# Fitting a nanobody to an acyl carrier protein

The surface covered by this nanobody is a largely helical face of an acyl carrier protein from Streptosporangiaceae, where exposed leucines lie among acidic side chains and short loops. All structures and binding outcomes described here are computed predictions, not measurements.

Target sequence: MDESRASIAAVISCTVAQVTGRESPREDPHLNLLDDFGVDSLALLEVVEILEKRFQVTIPDEDTGQMRTLGDLMSVLQRLTDPTSLRHR

Starting nanobody: EVQLVESGGGLVQPGGSLRLSCAASGYTSSIRITGWYRQAPGKGREFVAAILRSGRASYADSVKGRFTISRDNSKNTVYLQMNSLRAEDTAVYYCAAGVRRRRSTTYWGQGTQVTVSS

Residues are numbered sequentially along each chain, not by an antibody scheme. At the outset, the binder's Ile33 in CDR1 and its framework residues Tyr37 and Phe47 together cover target Ser41, Leu42 and Leu45. Binder Arg32 and Arg56 form salt bridges with target Glu46 and Glu52, respectively, while CDR3 runs along the target from Gln18 to Gly21. Each variant is built on the best design so far, called the working design, and compared with it.

## 1. A96Y

Should A96Y be adopted, the target is predicted to be held more weakly. Binder Ala96, at the base of CDR3, only grazes target Leu42, and with tyrosine there the complex cannot be modelled reliably. The ring may need more room than the site offers. Alanine stays.

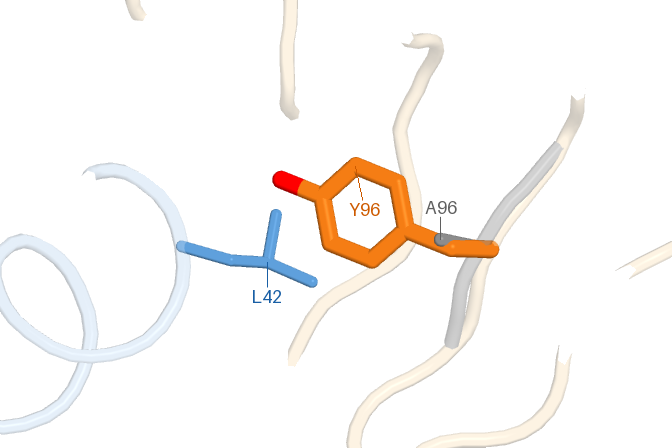
A96Y laid onto the earlier pose near target Leu42, with the old side chain gray, the new one orange and the target in blue. Throughout, dashed lines are the polar contacts of just the one model drawn; the text counts only contacts that most of the models share.

## 2. T106R

For the T106R variant, the predicted strength of binding grows greatly. Thr106 in CDR3 hardly reaches target Leu42, whereas arginine lies against it and forms a salt bridge with target Asp40. Binder Tyr37 gains hydrogen bonds to Asp40 and the Leu42 backbone, and binder Arg56 takes over from Phe47 against target Leu45. Arginine probably suits this spot because its aliphatic stem can pass the leucine while its charge reaches the carboxylate. T106R enters the working design.

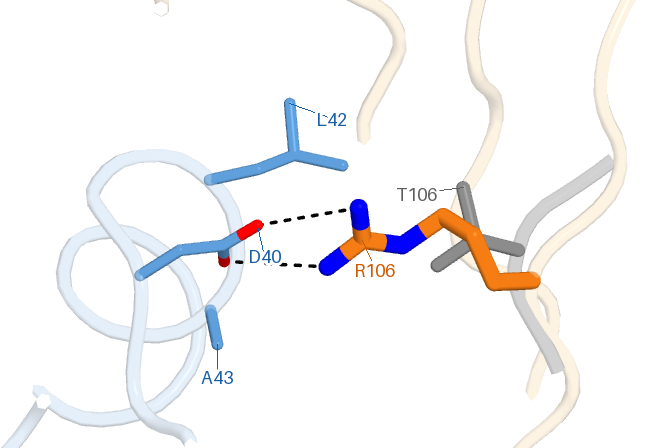
T106R with target Asp40, Leu42 and Ala43.

## 3. L52F

Against the working design, L52F is predicted to lose on binding. Leu52 in CDR2 rests on target Leu45 and Glu49. With phenylalanine the binder docks differently, and the ring meets target Ser41, Leu44, Thr64 and Gly65. A rigid ring may fit the original site poorly, so the mutation is set aside.

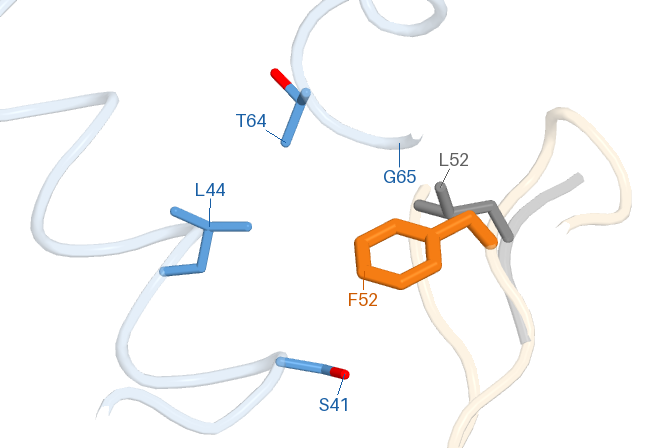
L52F, with the old binder laid onto the new pose, beside target Ser41, Leu44, Thr64 and Gly65.

## 4. R56F+G98Y

Given R56F+G98Y, binding is expected to be greatly diminished. Arg56 in CDR2 ordinarily pairs with target Glu52 and Asp61, donates a hydrogen bond to the Ile59 backbone and leans on Leu45. Gly98 in CDR3 merely brushes target Leu42. The variant has no dependable docking. Phenylalanine cannot replace arginine's polar bonds, although either mutation could contribute to the loss, and neither is kept.

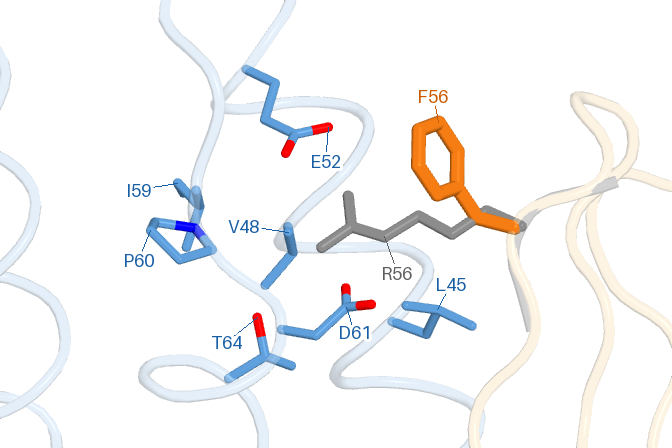
R56F laid onto the earlier pose, near target Leu45, Glu52, Ile59 and Asp61.

## 5. S54T+R106N

The S54T+R106N variant shows sharply reduced binding in the prediction. Ser54 in CDR2 has only a glancing contact with target Glu49, but binder Arg106 supplies the salt bridge to Asp40, which a neutral asparagine cannot form. That is the likelier cause, though no trustworthy complex emerges to show it. The pair is discarded.

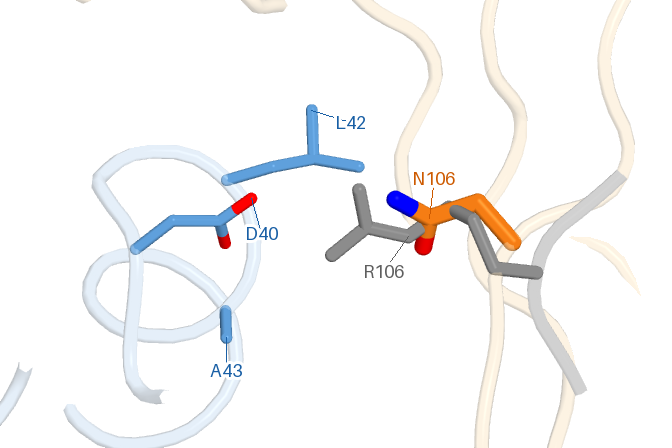
R106N laid onto the earlier pose, near target Asp40, Leu42 and Ala43.

## 6. R56Y

Should R56Y be adopted, the modelled hold on the target becomes far weaker. The binder's placement turns uncertain, and here the change at position 56 stands alone. Tyrosine can donate a hydrogen bond but offers no positive charge to target Glu52 and Asp61, which suggests that those salt bridges help to anchor CDR2. Arg56 remains.

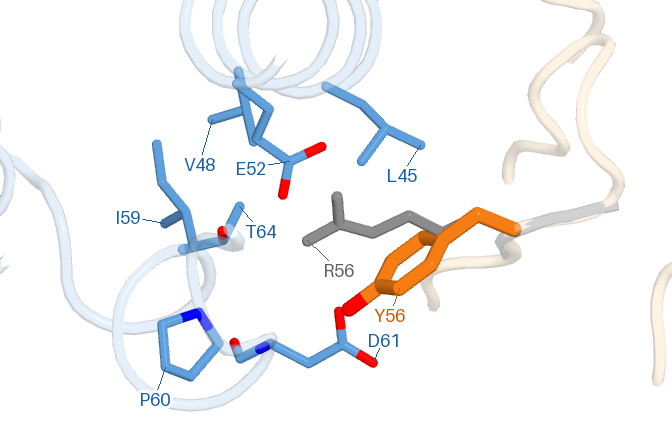
R56Y laid onto the earlier pose, near target Glu52, Ile59 and Asp61.

## 7. L52Y+R56K

For L52Y+R56K, the computed strength of binding shrinks. The binder takes up another orientation: Tyr52 meets target Thr64 and Gly65 in place of Leu45 and Glu49, and Lys56 trades arginine's network for contact with Gly65. Lysine keeps the charge but lacks the branched guanidinium group. Still, a ring at position 52 has already changed the docking on its own, so lysine need not be responsible. Both mutations are dropped.

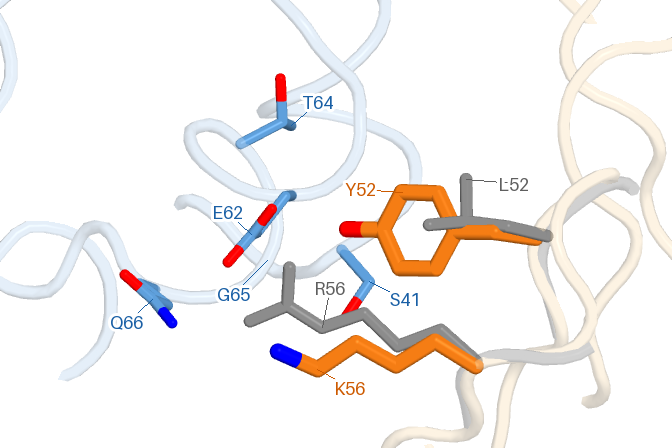
L52Y+R56K, with the old binder laid onto the new pose, near target Thr64 and Gly65.

## 8. I33L+A96K

Against the working design, I33L+A96K is expected to lose heavily on binding. Binder Ile33 sits against target Leu42 and Leu45, with Ala96 at the fringe of Leu42, and the variant yields no credible arrangement. Altered branching at position 33 or a long, charged side chain at 96 could disturb this nonpolar patch. Neither is carried forward.

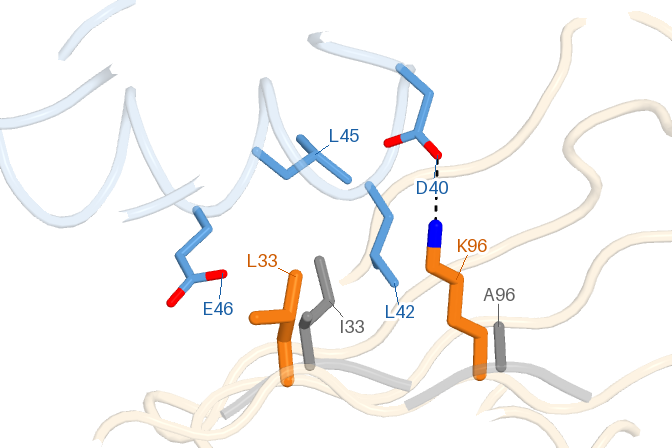
I33L+A96K with target Asp40, Leu42, Leu45 and Glu46.

## 9. T34I

Given T34I, the model expects diminished binding. Threonine and isoleucine at this CDR1 position both make only marginal contact with target Leu42, so the contacts do not explain the result. Thr34 is retained.

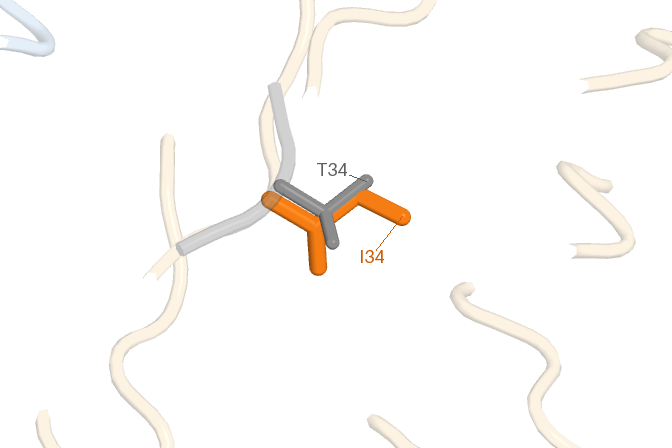
T34I, with no target residue close enough to be drawn.

## 10. I33T+R106T

The I33T+R106T variant shows reduced predicted binding. Binder Thr33 keeps target Leu42, gives up Leu45 and hydrogen bonds to Glu46. Binder Thr106 offers target Asp40 a hydrogen bond in place of the salt bridge, while Tyr37 loses its own bond to that aspartate. New contacts elsewhere, including binder Phe47 with target Leu45, apparently fail to make up the difference. The working design is unchanged.

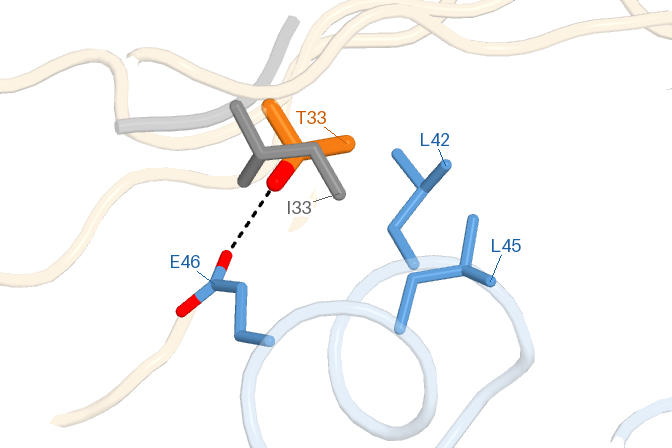
I33T with target Leu42, Leu45 and Glu46.

## 11. T34M+R56V

Should T34M+R56V be adopted, the target is expected to be held far more weakly. The binder settles in a different position, where Met34 lacks even threonine's faint contact and Val56 just skims target Gly65. Valine cannot pair with target Glu52 or Asp61, so the result agrees with R56Y, though Met34 may share the blame. The variant is rejected.

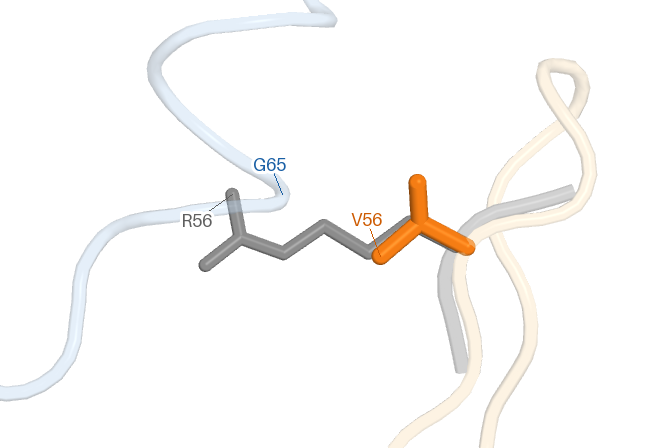
R56V, with the old binder laid onto the new pose, near target Gly65.

## 12. R56F+R100K

For R56F+R100K, modelled binding strength shrinks drastically. In the working design, Arg100 in CDR3 forms a salt bridge with target Glu46. Lysine could in principle preserve it, but the complex is too uncertain to tell. Removal of binder Arg56 is again the more plausible cause, and both arginines stay.

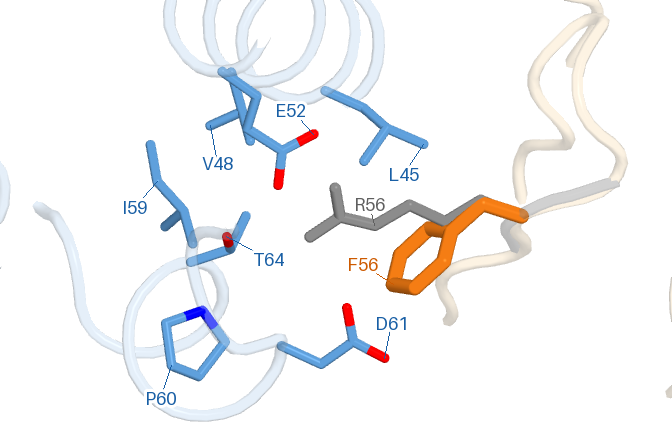
R56F laid onto the earlier pose, beside target Glu52, Ile59 and Asp61.

## 13. S104I

Against the working design, S104I is predicted to lose on binding by a wide margin. Ser104 in CDR3 nestles against target Val19 and hydrogen bonds to the backbone of Gln18 and Val19. Isoleucine, which has no hydroxyl, lies against target Glu46 instead. The binder shifts, and its Tyr37 loses the bond to the Leu42 backbone. A small polar residue seems better suited here, and serine is kept.

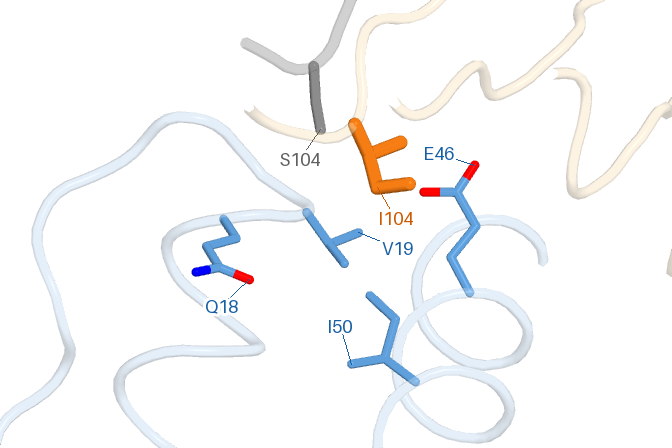
S104I with target Gln18, Val19, Glu46 and Ile50.

## 14. I33V+L52R

Given I33V+L52R, binding is expected to improve. Binder Arg52 preserves leucine's contacts with target Leu45 and Glu49 and adds salt bridges to Glu52 and Asp61. Binder Val33 stays on target Leu42 and exchanges Leu45 for Glu46. Elsewhere in the binder, Arg32 gains a salt bridge to Glu46 and the Ser54 backbone bonds to Glu49, while Ser104 loses its bonds to the target backbone. More positive charge beside the acidic cluster is a reasonable explanation, though neither mutation is tested alone. Both join the working design.

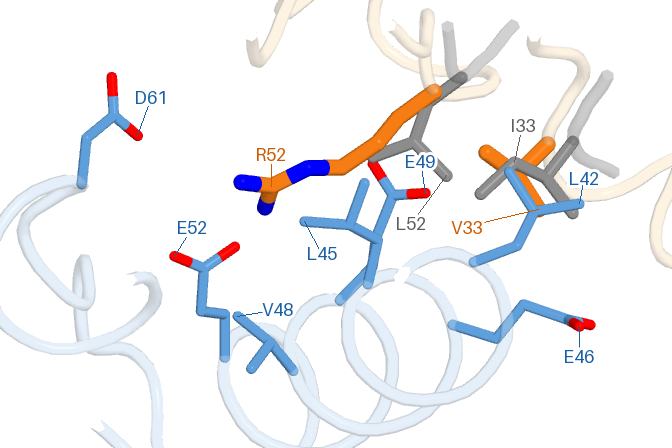
I33V+L52R with target Leu42, Leu45, Glu46, Glu49, Glu52 and Asp61.

## 15. R32H+T105F

The R32H+T105F variant shows reduced binding in the model. Arg32 in CDR1 pairs with target Glu46 and touches Ile50, whereas histidine only grazes Glu49. Thr105 in CDR3 rests on target Val19, but phenylalanine finds no lasting partner. Other CDR3 residues gain contacts as CDR2 loses some. Both mutated sites give up interactions, so either may matter, and neither change is kept.

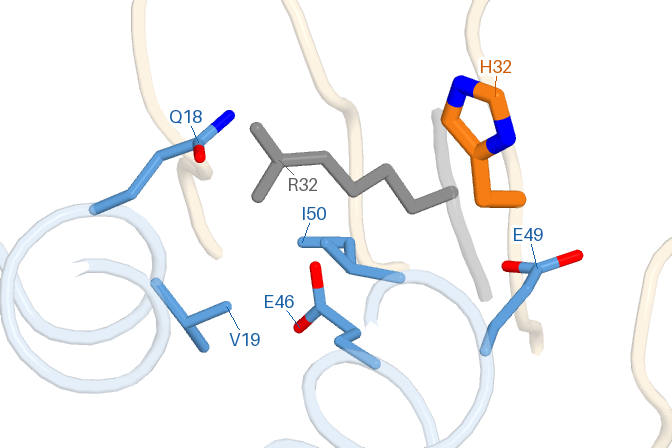
R32H with target Glu46, Glu49 and Ile50.

## 16. G98W

Should G98W be adopted, the predicted hold on the target is far weaker. Binder Gly98 scarcely reaches target Leu42 and Glu46, while tryptophan presses against both, as well as Val19 and Ala43. Although binder Val33 and Arg100 gain contacts, Arg32 loses its salt bridge to target Glu46, and Arg52 loses target Leu45 and Asp61. The bulky indole may fill this space at its neighbours' expense. The mutation is not retained.

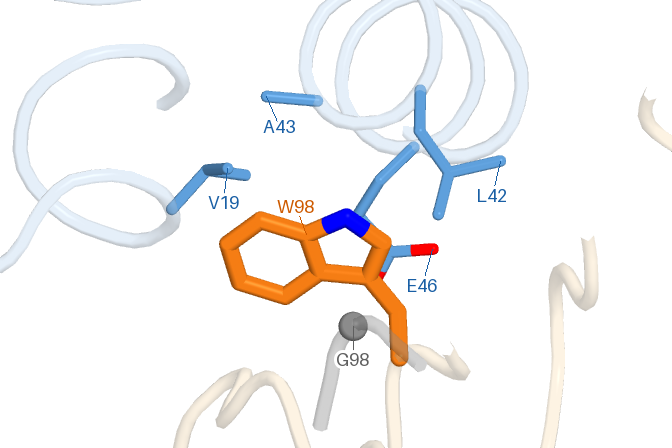
G98W with target Val19, Leu42, Ala43 and Glu46.

## 17. S58K+G98F

Against the working design, S58K+G98F is predicted to win on binding. Lys58 in CDR2 lies against target Leu45, as serine does. Binder Phe98 reaches target Val19, Leu42, Ala43 and Glu46, the same residues as tryptophan. Binder Arg100 replaces Arg32 as the salt-bridge partner of Glu46, and Arg52 gains a bridge to target Glu49. The smaller ring may fit with less strain, or the lysine's charge may suit the acidic surface; the two effects cannot be separated. Both mutations are carried forward.

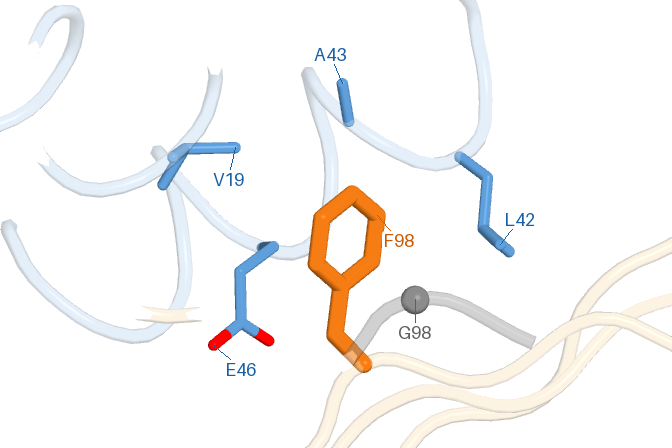
G98F with target Val19, Leu42, Ala43 and Glu46.

## The resulting design

The best design overall carries I33V+L52R+S58K+G98F+T106R. It is predicted to bind far better than the starting nanobody, and its interface is modelled with confidence.

Final sequence: EVQLVESGGGLVQPGGSLRLSCAASGYTSSIRVTGWYRQAPGKGREFVAAIRRSGRAKYADSVKGRFTISRDNSKNTVYLQMNSLRAEDTAVYYCAAFVRRRRSTRYWGQGTQVTVSS

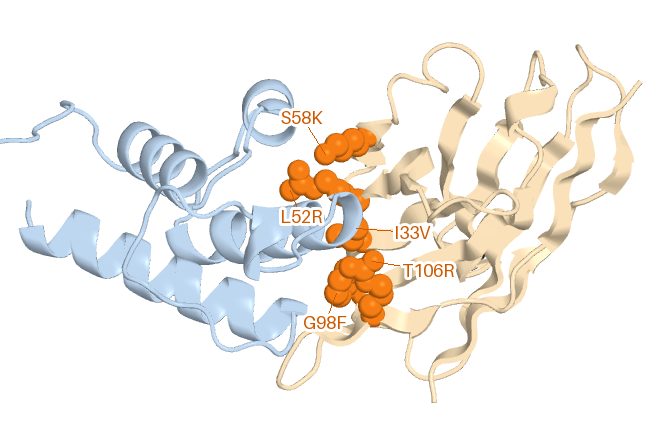
The whole final complex, with the target pale blue, the binder pale orange and the side chains that differ from the start as orange spheres.

## What this target wants from a binder

The predictions favor a nonpolar centre bordered by arginines. On that border, binder Arg106 pairs with target Asp40, and binder Arg56 engages Glu52, Asp61 and the Ile59 backbone; single mutations support both choices. Binder Arg52 pairs with target Glu49 and Glu52, Arg32 with Glu49, and Arg100 with Glu46.

At the centre, binder Val33, Tyr37 and Phe98 surround target Leu42, with Tyr37 also bonding to Asp40. Binder Phe47 covers target Ser41, and Val33 and Lys58 cover Leu45. The support for Val33 with Arg52, and for Lys58 with Phe98, applies to each pair as a unit. Beside target Gln18 and Val19, a small hydrogen-bonding residue such as serine is favored at binder position 104.

The predictions argue against replacing binder Arg56 or Arg106, and against aromatic rings at 52, large side chains at 96, tryptophan at 98 and isoleucine at 34 or 104. Added bulk appears useful only where it fits and leaves the surrounding arginines able to reach the target's carboxylates.